A lysine stands out from an exposed strand of the target, a DUF2147 domain-containing protein from Sphingomonadaceae, with a run of hydrophobic residues beside it. A 94-residue minibinder is modelled against this surface.

Target: MGQAGTNGPGGRRWRVIATAGMALLAGNGAAAAQGNEAVYGVWSNAKGTLHVQTAACGEKLCGSVVWATDKAKTDSLKGGVTHLVGTQLLQEYRRTGTNSWAGRVFVPDMGRTFSSRIQRLPSGELKISGCLVGGLICKSQTWHRVP

Starting binder: MSKKEEFEKYIKTYKELKELKEELKKAADEDVDDEKIEKYAIRFYEIINKLFGDDDDDDEVDFNYTGENAVPLLIEATEEFEGIAEKYIKRLLQ

Structure prediction before any mutation:
């Protein structure tokens, strides 16, 4: 009793697609991490004052400063950050769509975290936003991959 | 920027936040339409942007008013940023 292909969709019951599926090797726990891999790398903020390396933090996406200008380091002191390189800026983003993530961003100059979203643009750039006043005001930047 | 110029900037920003906060507190007792809320939010953002010392930023800013009462949220934000400005001033005095 194969599926009679004549009504494949219609039937009473079901249709059979005779494909030898072998899905046992797919690590399903890594599926969320695979989606995040599209945005792994080193990224420069719009002004070129910080480079942030993105990587997995469990099943989430995180990012830490790997390079900064002297001005950025000096400015971060205003928020109480004495060791800007190594600071985790992008914190525990969850994937919310094919090219979107939500999480928190730490702003060194202020010494505070804000709700944030990351969007991977068609250009391959990242649009990173932080929001104030319960989401009333959102500021975003476009970050570029460092070659 | 000299230490004196930074100090004067932070003091000015602190005063502007206090002025905005007082206006917002008066507005909280009134019926404020969406256009006034948007103007307050823009003014708030322009004031806090001075704290970063990064005026030529090409960041994109969106105002996402949802019709909820944003005046109390703006008051809370001005108080929070008064605190940040005060921290900046104190750092320069050390």
């Amino acid at each position: 009793m194969g599926q009679a292909g004549t009504n494949g969709p219609g039937g009473r019951r079901w249709r059979v697609i005779a494909t030898a599926g072998m899905a046992l090797l797919a690590g399903n726990g890594a599926a969320a991490a695979q989606g995040n891999e599209a945005v792994y790398g080193v990224w420069s903020n719009a002004k070129g004052t910080l480079h942030v390396q993105t990587a997995a933090c469990g099943e989430k996406l995180c990012g830490s400063v790997v390079w900064a200008t002297d001005k950025a380091k000096t400015d971060s002191l205003k928020g109480g950050v004495t060791h800007l390189v190594g600071t985790q800026l992008l914190q525990e983003y969850r994937r919310t769509g094919t090219n979107s993530w939500a999480g928190r961003v730490f702003v060194p100059d202020m010494g505070r975290t804000f709700s944030s979203r990351i969007q991977r643009l068609p250009s391959g750039e990242l649009k990173i936003s932080g929001c104030l006043v319960g989401g009333l005001i959102c500021k975003s930047q476009t970050w570029h991959r460092v070659p | 920027m000299s230490k004196k110029e930074e100090f004067e900037k932070y003091i000015k920003t602190y005063k502007e936040l206090k002025e905005l906060k007082e206006e917002l507190k008066k507005a909280a007792d009134e019926d404020v339409d969406d256009e006034k809320i948007e103007k307050y939010a823009i003014r708030f953002y322009e004031i806090i942007n001075k704290l970063f010392g990064d005026d030529d930023d090409d960041d994109e800013v969106d105002f996402n008013y949802t019709g909820e009462n944003a005046v109390p949220l703006l008051i809370e934000a001005t108080e929070e940023f008064e605190g940040i400005a005060e921290k900046y001033i104190k750092r320069l005095l050390q």

All structures and binding changes here come from computer prediction, with nothing measured at the bench.

That lysine is the target's K139. The binder's short strand pairs with the target backbone around it, while its second and third helices cover the target's L132, V133, L136 and I137. The third helix continues past target residues M110, R112 and K78. Each variant is compared with the parent, the best design so far.

## Serine, tyrosine and asparagine

A41S + D59Y + D62N scores far below the parent. Polar S41 only grazes target L136 and I137, and Y59 loses the aspartate's salt bridge to target K139 and hydrogen bond to Q141. The strand also slides, so N62 pairs with target L136 instead of C138.

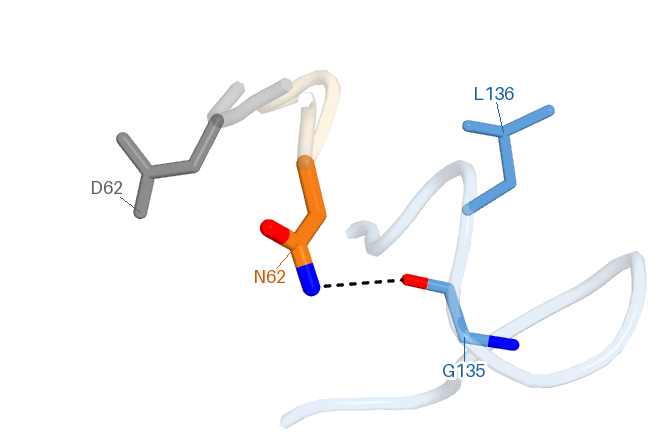
D62N near target G135 and L136, with the old binder laid onto the new pose, the old side chain gray, the new one orange and target residues blue. In every panel, a dashed line is a polar contact in that particular model; only those that persist from model to model count as bonds in the text.

## The strand and third helix

E60L + E80Q + Y88L is predicted to be very damaging, leaving no reliable pose. In the parent, E60 and E80 form salt bridges with target K127 and R112, and Y88 hydrogen-bonds to the backbone of target D109. The new side chains cannot make those bonds, though any one replacement might be responsible.

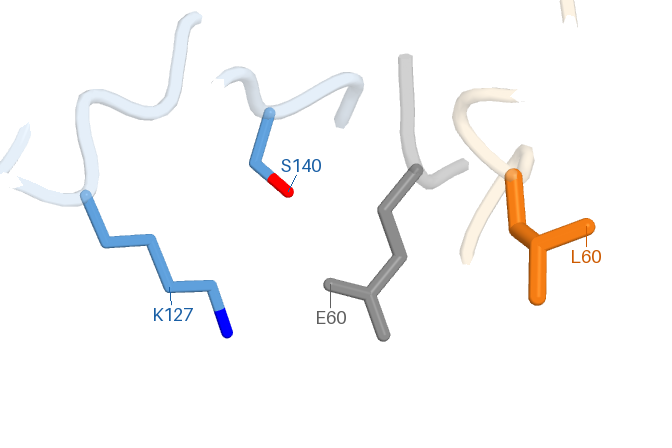
E60L with target K127 and S140.

## A pair of lysines

N64K + P72K scores below the parent. K64 keeps its backbone bond to target L136, and position 72 has no steady contact before or after. The pose moves and binder A41 leaves L136, perhaps because replacing a rigid proline alters the third helix.

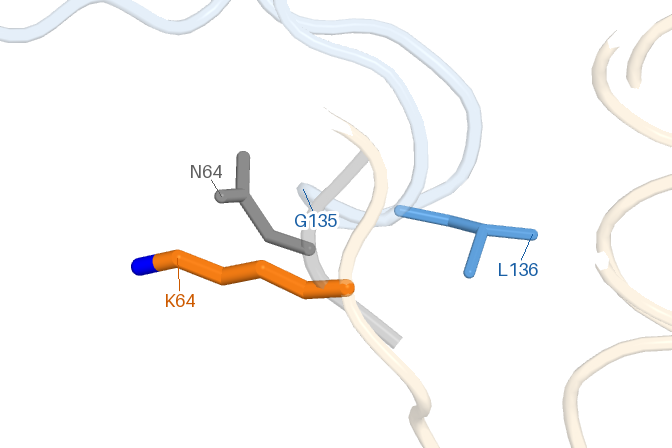
N64K near target G135 and L136, with the old binder laid onto the new pose.

## Valine, aspartate and histidine

A41V + Y45D + E60H also falls below the parent. D45 gains a salt bridge to target K139 as binder D59 loses its own. V41 touches target I137 but no longer L136, and H60 keeps its backbone bond to target S140 while giving up the salt bridge to K127.

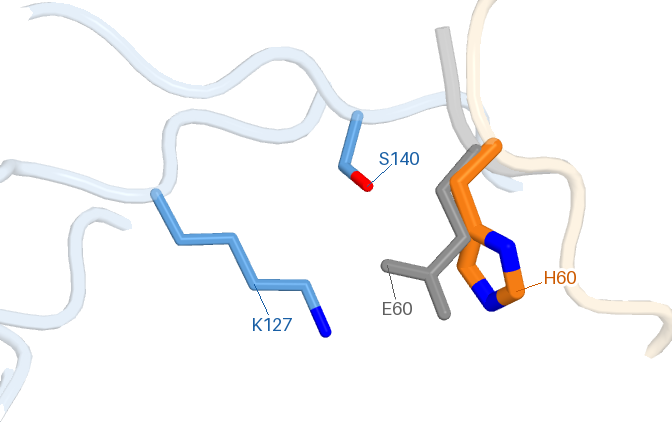
E60H with target K127 and S140.

## The acidic loop and helix end

D55E + R91F scores above the parent and takes its place. The contacts do not readily explain why: neither new side chain steadily touches the target. In the shifted pose, binder Y88 gains target L77 and loses its bond to D109. Removing R91 from beside target K78 may relieve repulsion between positive charges.

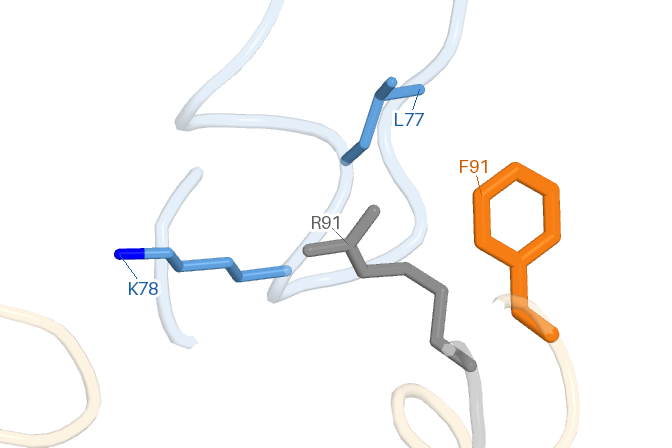
R91F with target L77 and K78.

## Positions 55 and 70

E55D + A70I is predicted to be damaging. Position 55 still makes no steady contact, and I70 rests on target L136 as alanine did. Binder A41 loses target I137 and binder L74 loses L136, suggesting that the branched isoleucine crowds its neighbours.

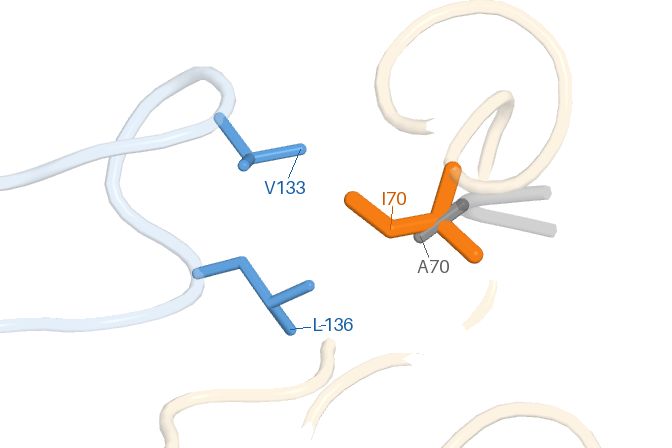
A70I with target V133 and L136.

## The second helix and position 87

A41L + Y45D + K87Q is predicted to be advantageous and becomes the parent. L41 offers a larger hydrophobic surface to target L136 and I137. D45 trades tyrosine's contact with I137 for a salt bridge to target K139, displacing binder D59, and binder N49 hydrogen-bonds to the same lysine. Position 87 has no steady contact either way.

Y45D also appeared in a losing variant, so its companions seem to matter. Here leucine reaches both hydrophobic residues, and E60 is retained.

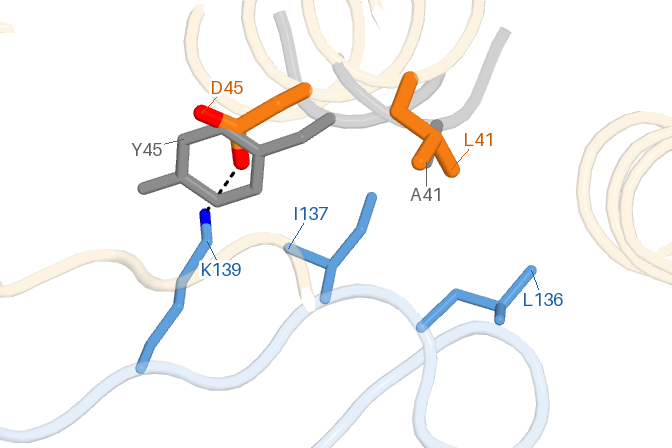
A41L + Y45D with target L136, I137 and K139.

## Swapping leucine and phenylalanine

L41F + F44L scores far below the parent. F41 still meets target L136 and I137, but L44 loses V133 and only brushes I137. The pose shifts, and binder L74 also leaves V133. This patch appears to care where the bulk sits.

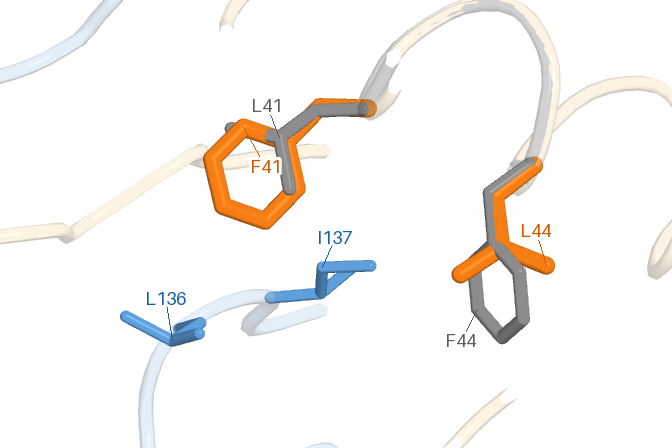
L41F + F44L near target L136 and I137, with the old binder laid onto the new pose.

## Replacing two aspartates

D45I + D56Y lands below the parent. I45 touches target I137, but the bonds from binder positions 45 and 49 to target K139 disappear, and D59 resumes its salt bridge. Y56 reaches target V107 and D109, where aspartate only grazed K47. The new contacts apparently do not repay the losses.

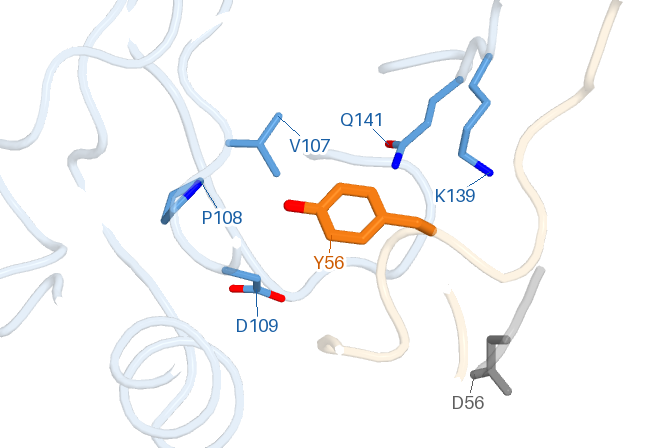
D56Y with target V107, P108, D109, K139 and Q141.

## Positions 12, 49 and 61

K12Q + N49D + V61F is predicted to be severely damaging, and the model finds no convincing placement. In the parent, K12 has no steady target contact, while N49 and V61 both meet target K139. Aspartate could suit that lysine, so crowding by F61 is a plausible but untested cause.

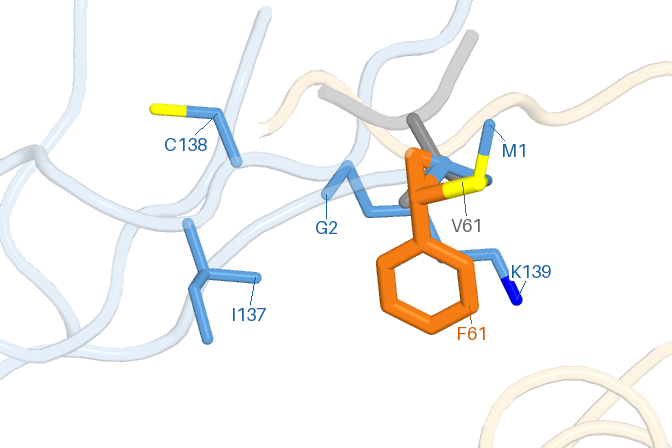
V61F with target I137, C138 and K139.

## Glutamate and two aromatics

L51E + D56Y + N64F scores far below the parent, again without a dependable pose. L51 and D56 had only grazed the target, while N64 made a backbone bond to target L136. Phenylalanine may fit that loop poorly, or E51 may disturb the binder's helix.

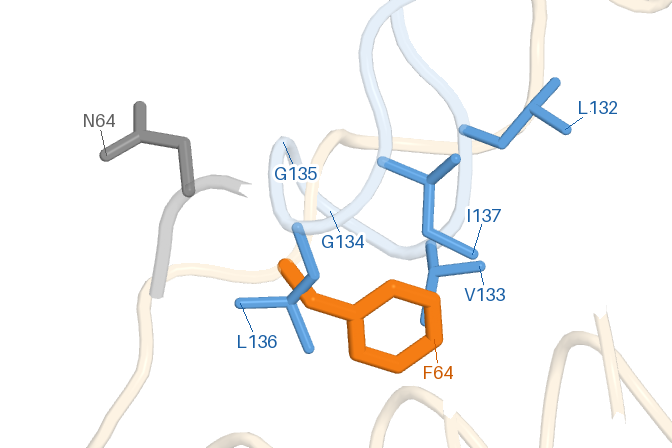
N64F near target residues L132 through I137, with the variant laid onto the earlier design's pose.

## Arginine and methionine

L51R + D62M brings a large predicted loss. R51 gives up leucine's light contact with target K78, while M62 keeps the backbone bond to target C138. Binder D59 and E60 lose hydrogen bonds to target Q141 and S140, but other contacts form, leaving the size of the drop unexplained.

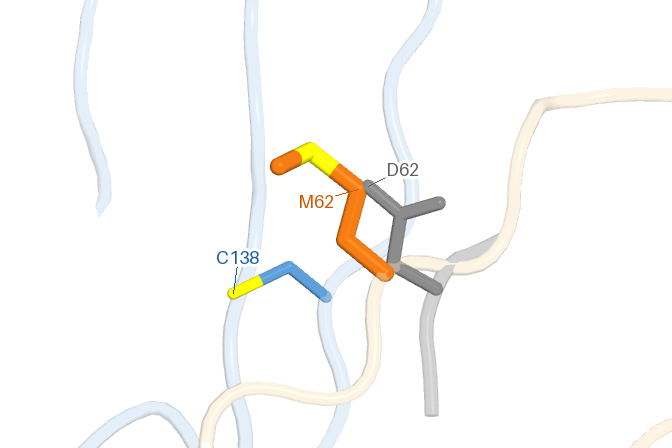
D62M with target C138.

## Moving aspartates

D59V + F63D + Y88D scores far below the parent. V59 loses the bond to target Q141 as the strand slides. D63 abandons target I137, and D88 only skims K78 and D109, where tyrosine lay against L77 and K78. Charges probably substitute poorly for these aromatic rings.

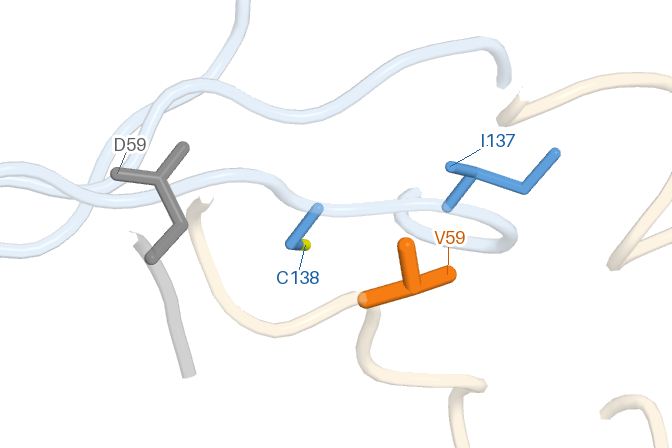
D59V near target I137 and C138, with the old binder laid onto the new pose.

## Conservative replacements

D45E + F52Y + D62E is predicted to be tolerated, scoring about level with the parent, which stays. E45 preserves the salt bridge to target K139 and adds I137. Y52 keeps target M110 and adds K78 and D109, while E62 still pairs with target C138. Keeping the chemistry seems to keep the interface.

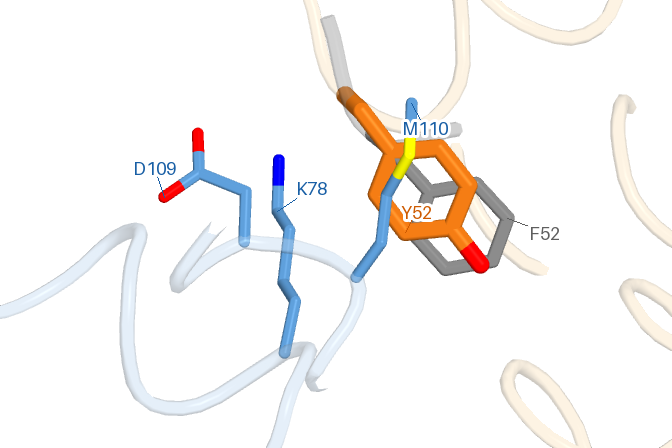
F52Y with target K78, D109 and M110.

## Smaller side chains

F52L + E60D scores below the parent. L52 still touches target M110 and adds D109, but binder D54 now sits near that like-charged aspartate. D60 keeps its backbone pairing yet loses the salt bridge to target K127 and the additional hydrogen bond to S140, probably for lack of reach.

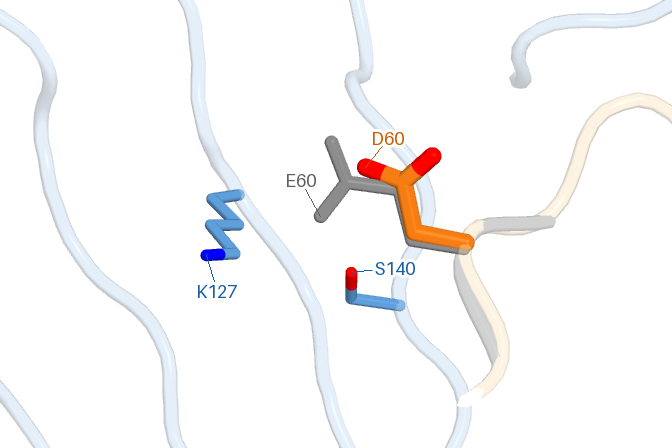
E60D with target K127 and S140.

## Acids to hydrophobic residues

D57F + D59V + E80M scores above the parent and is carried forward. F57 lies along target K139, S140 and Q141, where aspartate made no steady contact. M80 exchanges the salt bridge to target R112 for nonpolar contact with R112 and F114. V59 loses Q141 and only brushes the target strand.

The binder strand slides by two residues, so D58, E60 and D62 pair with target S140, C138 and L136. Both D59V and similar slides occurred in losing variants, so F57 and M80 may be what make this arrangement favorable.

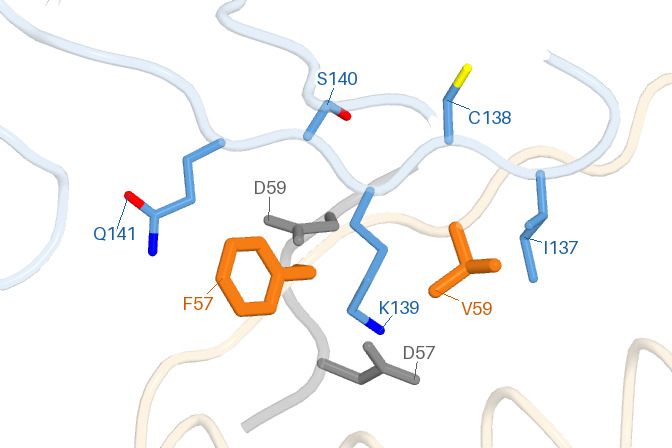
D59V + D57F near target I137 through Q141, with the old binder laid onto the new pose.

## What the predictions favor

This last variant is the best overall, scoring far above the start with a confidently predicted interface. It carries A41L + Y45D + D55E + D57F + D59V + E80M + K87Q + R91F.

Final binder: MSKKEEFEKYIKTYKELKELKEELKKAADEDVDDEKIEKYLIRFDEIINKLFGDEDFDVEVDFNYTGENAVPLLIEATEMFEGIAEQYIKFLLQ

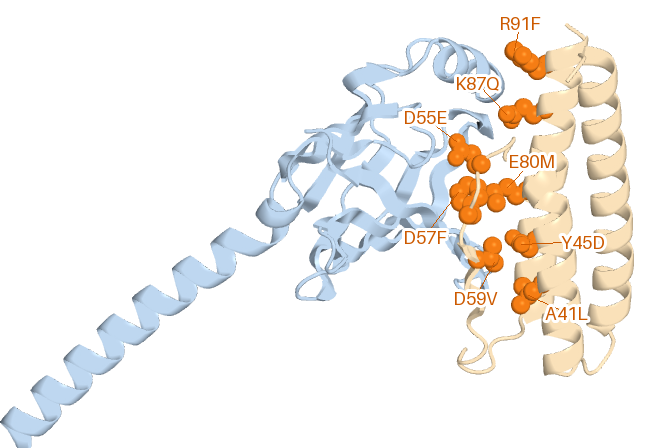
The whole final complex, with the target pale blue, the binder pale orange and side chains that differ from the start as orange spheres.

Replacements were always tried together, so individual roles are inferences. The predictions favor a binder strand paired with the target's exposed backbone, with glutamate at binder position 60, long enough to reach target K127 and, in the final pose, R117. Target K139 suits an acid at binder position 45 and a hydrogen-bonding partner at 49, with the rings of binder F52 and F57 alongside.

The target's hydrophobic run from L132 to I137 is best covered by leucine at binder position 41 and phenylalanine at 44, supported by Y65, L73 and L74. Along the third helix, binder M80, F81 and I84 cover target M110, R112 and F114. Binder Q87 adds hydrogen bonds, and the aromatic Y88 and F91 lie against target K78.

The modelled losses argue against shortening or neutralizing binder E60, shrinking F44, or removing the rings at 63 and 88. Extra bulk at binder positions 61, 64 and 70, and charge at 51, also appear only in variants that score lower.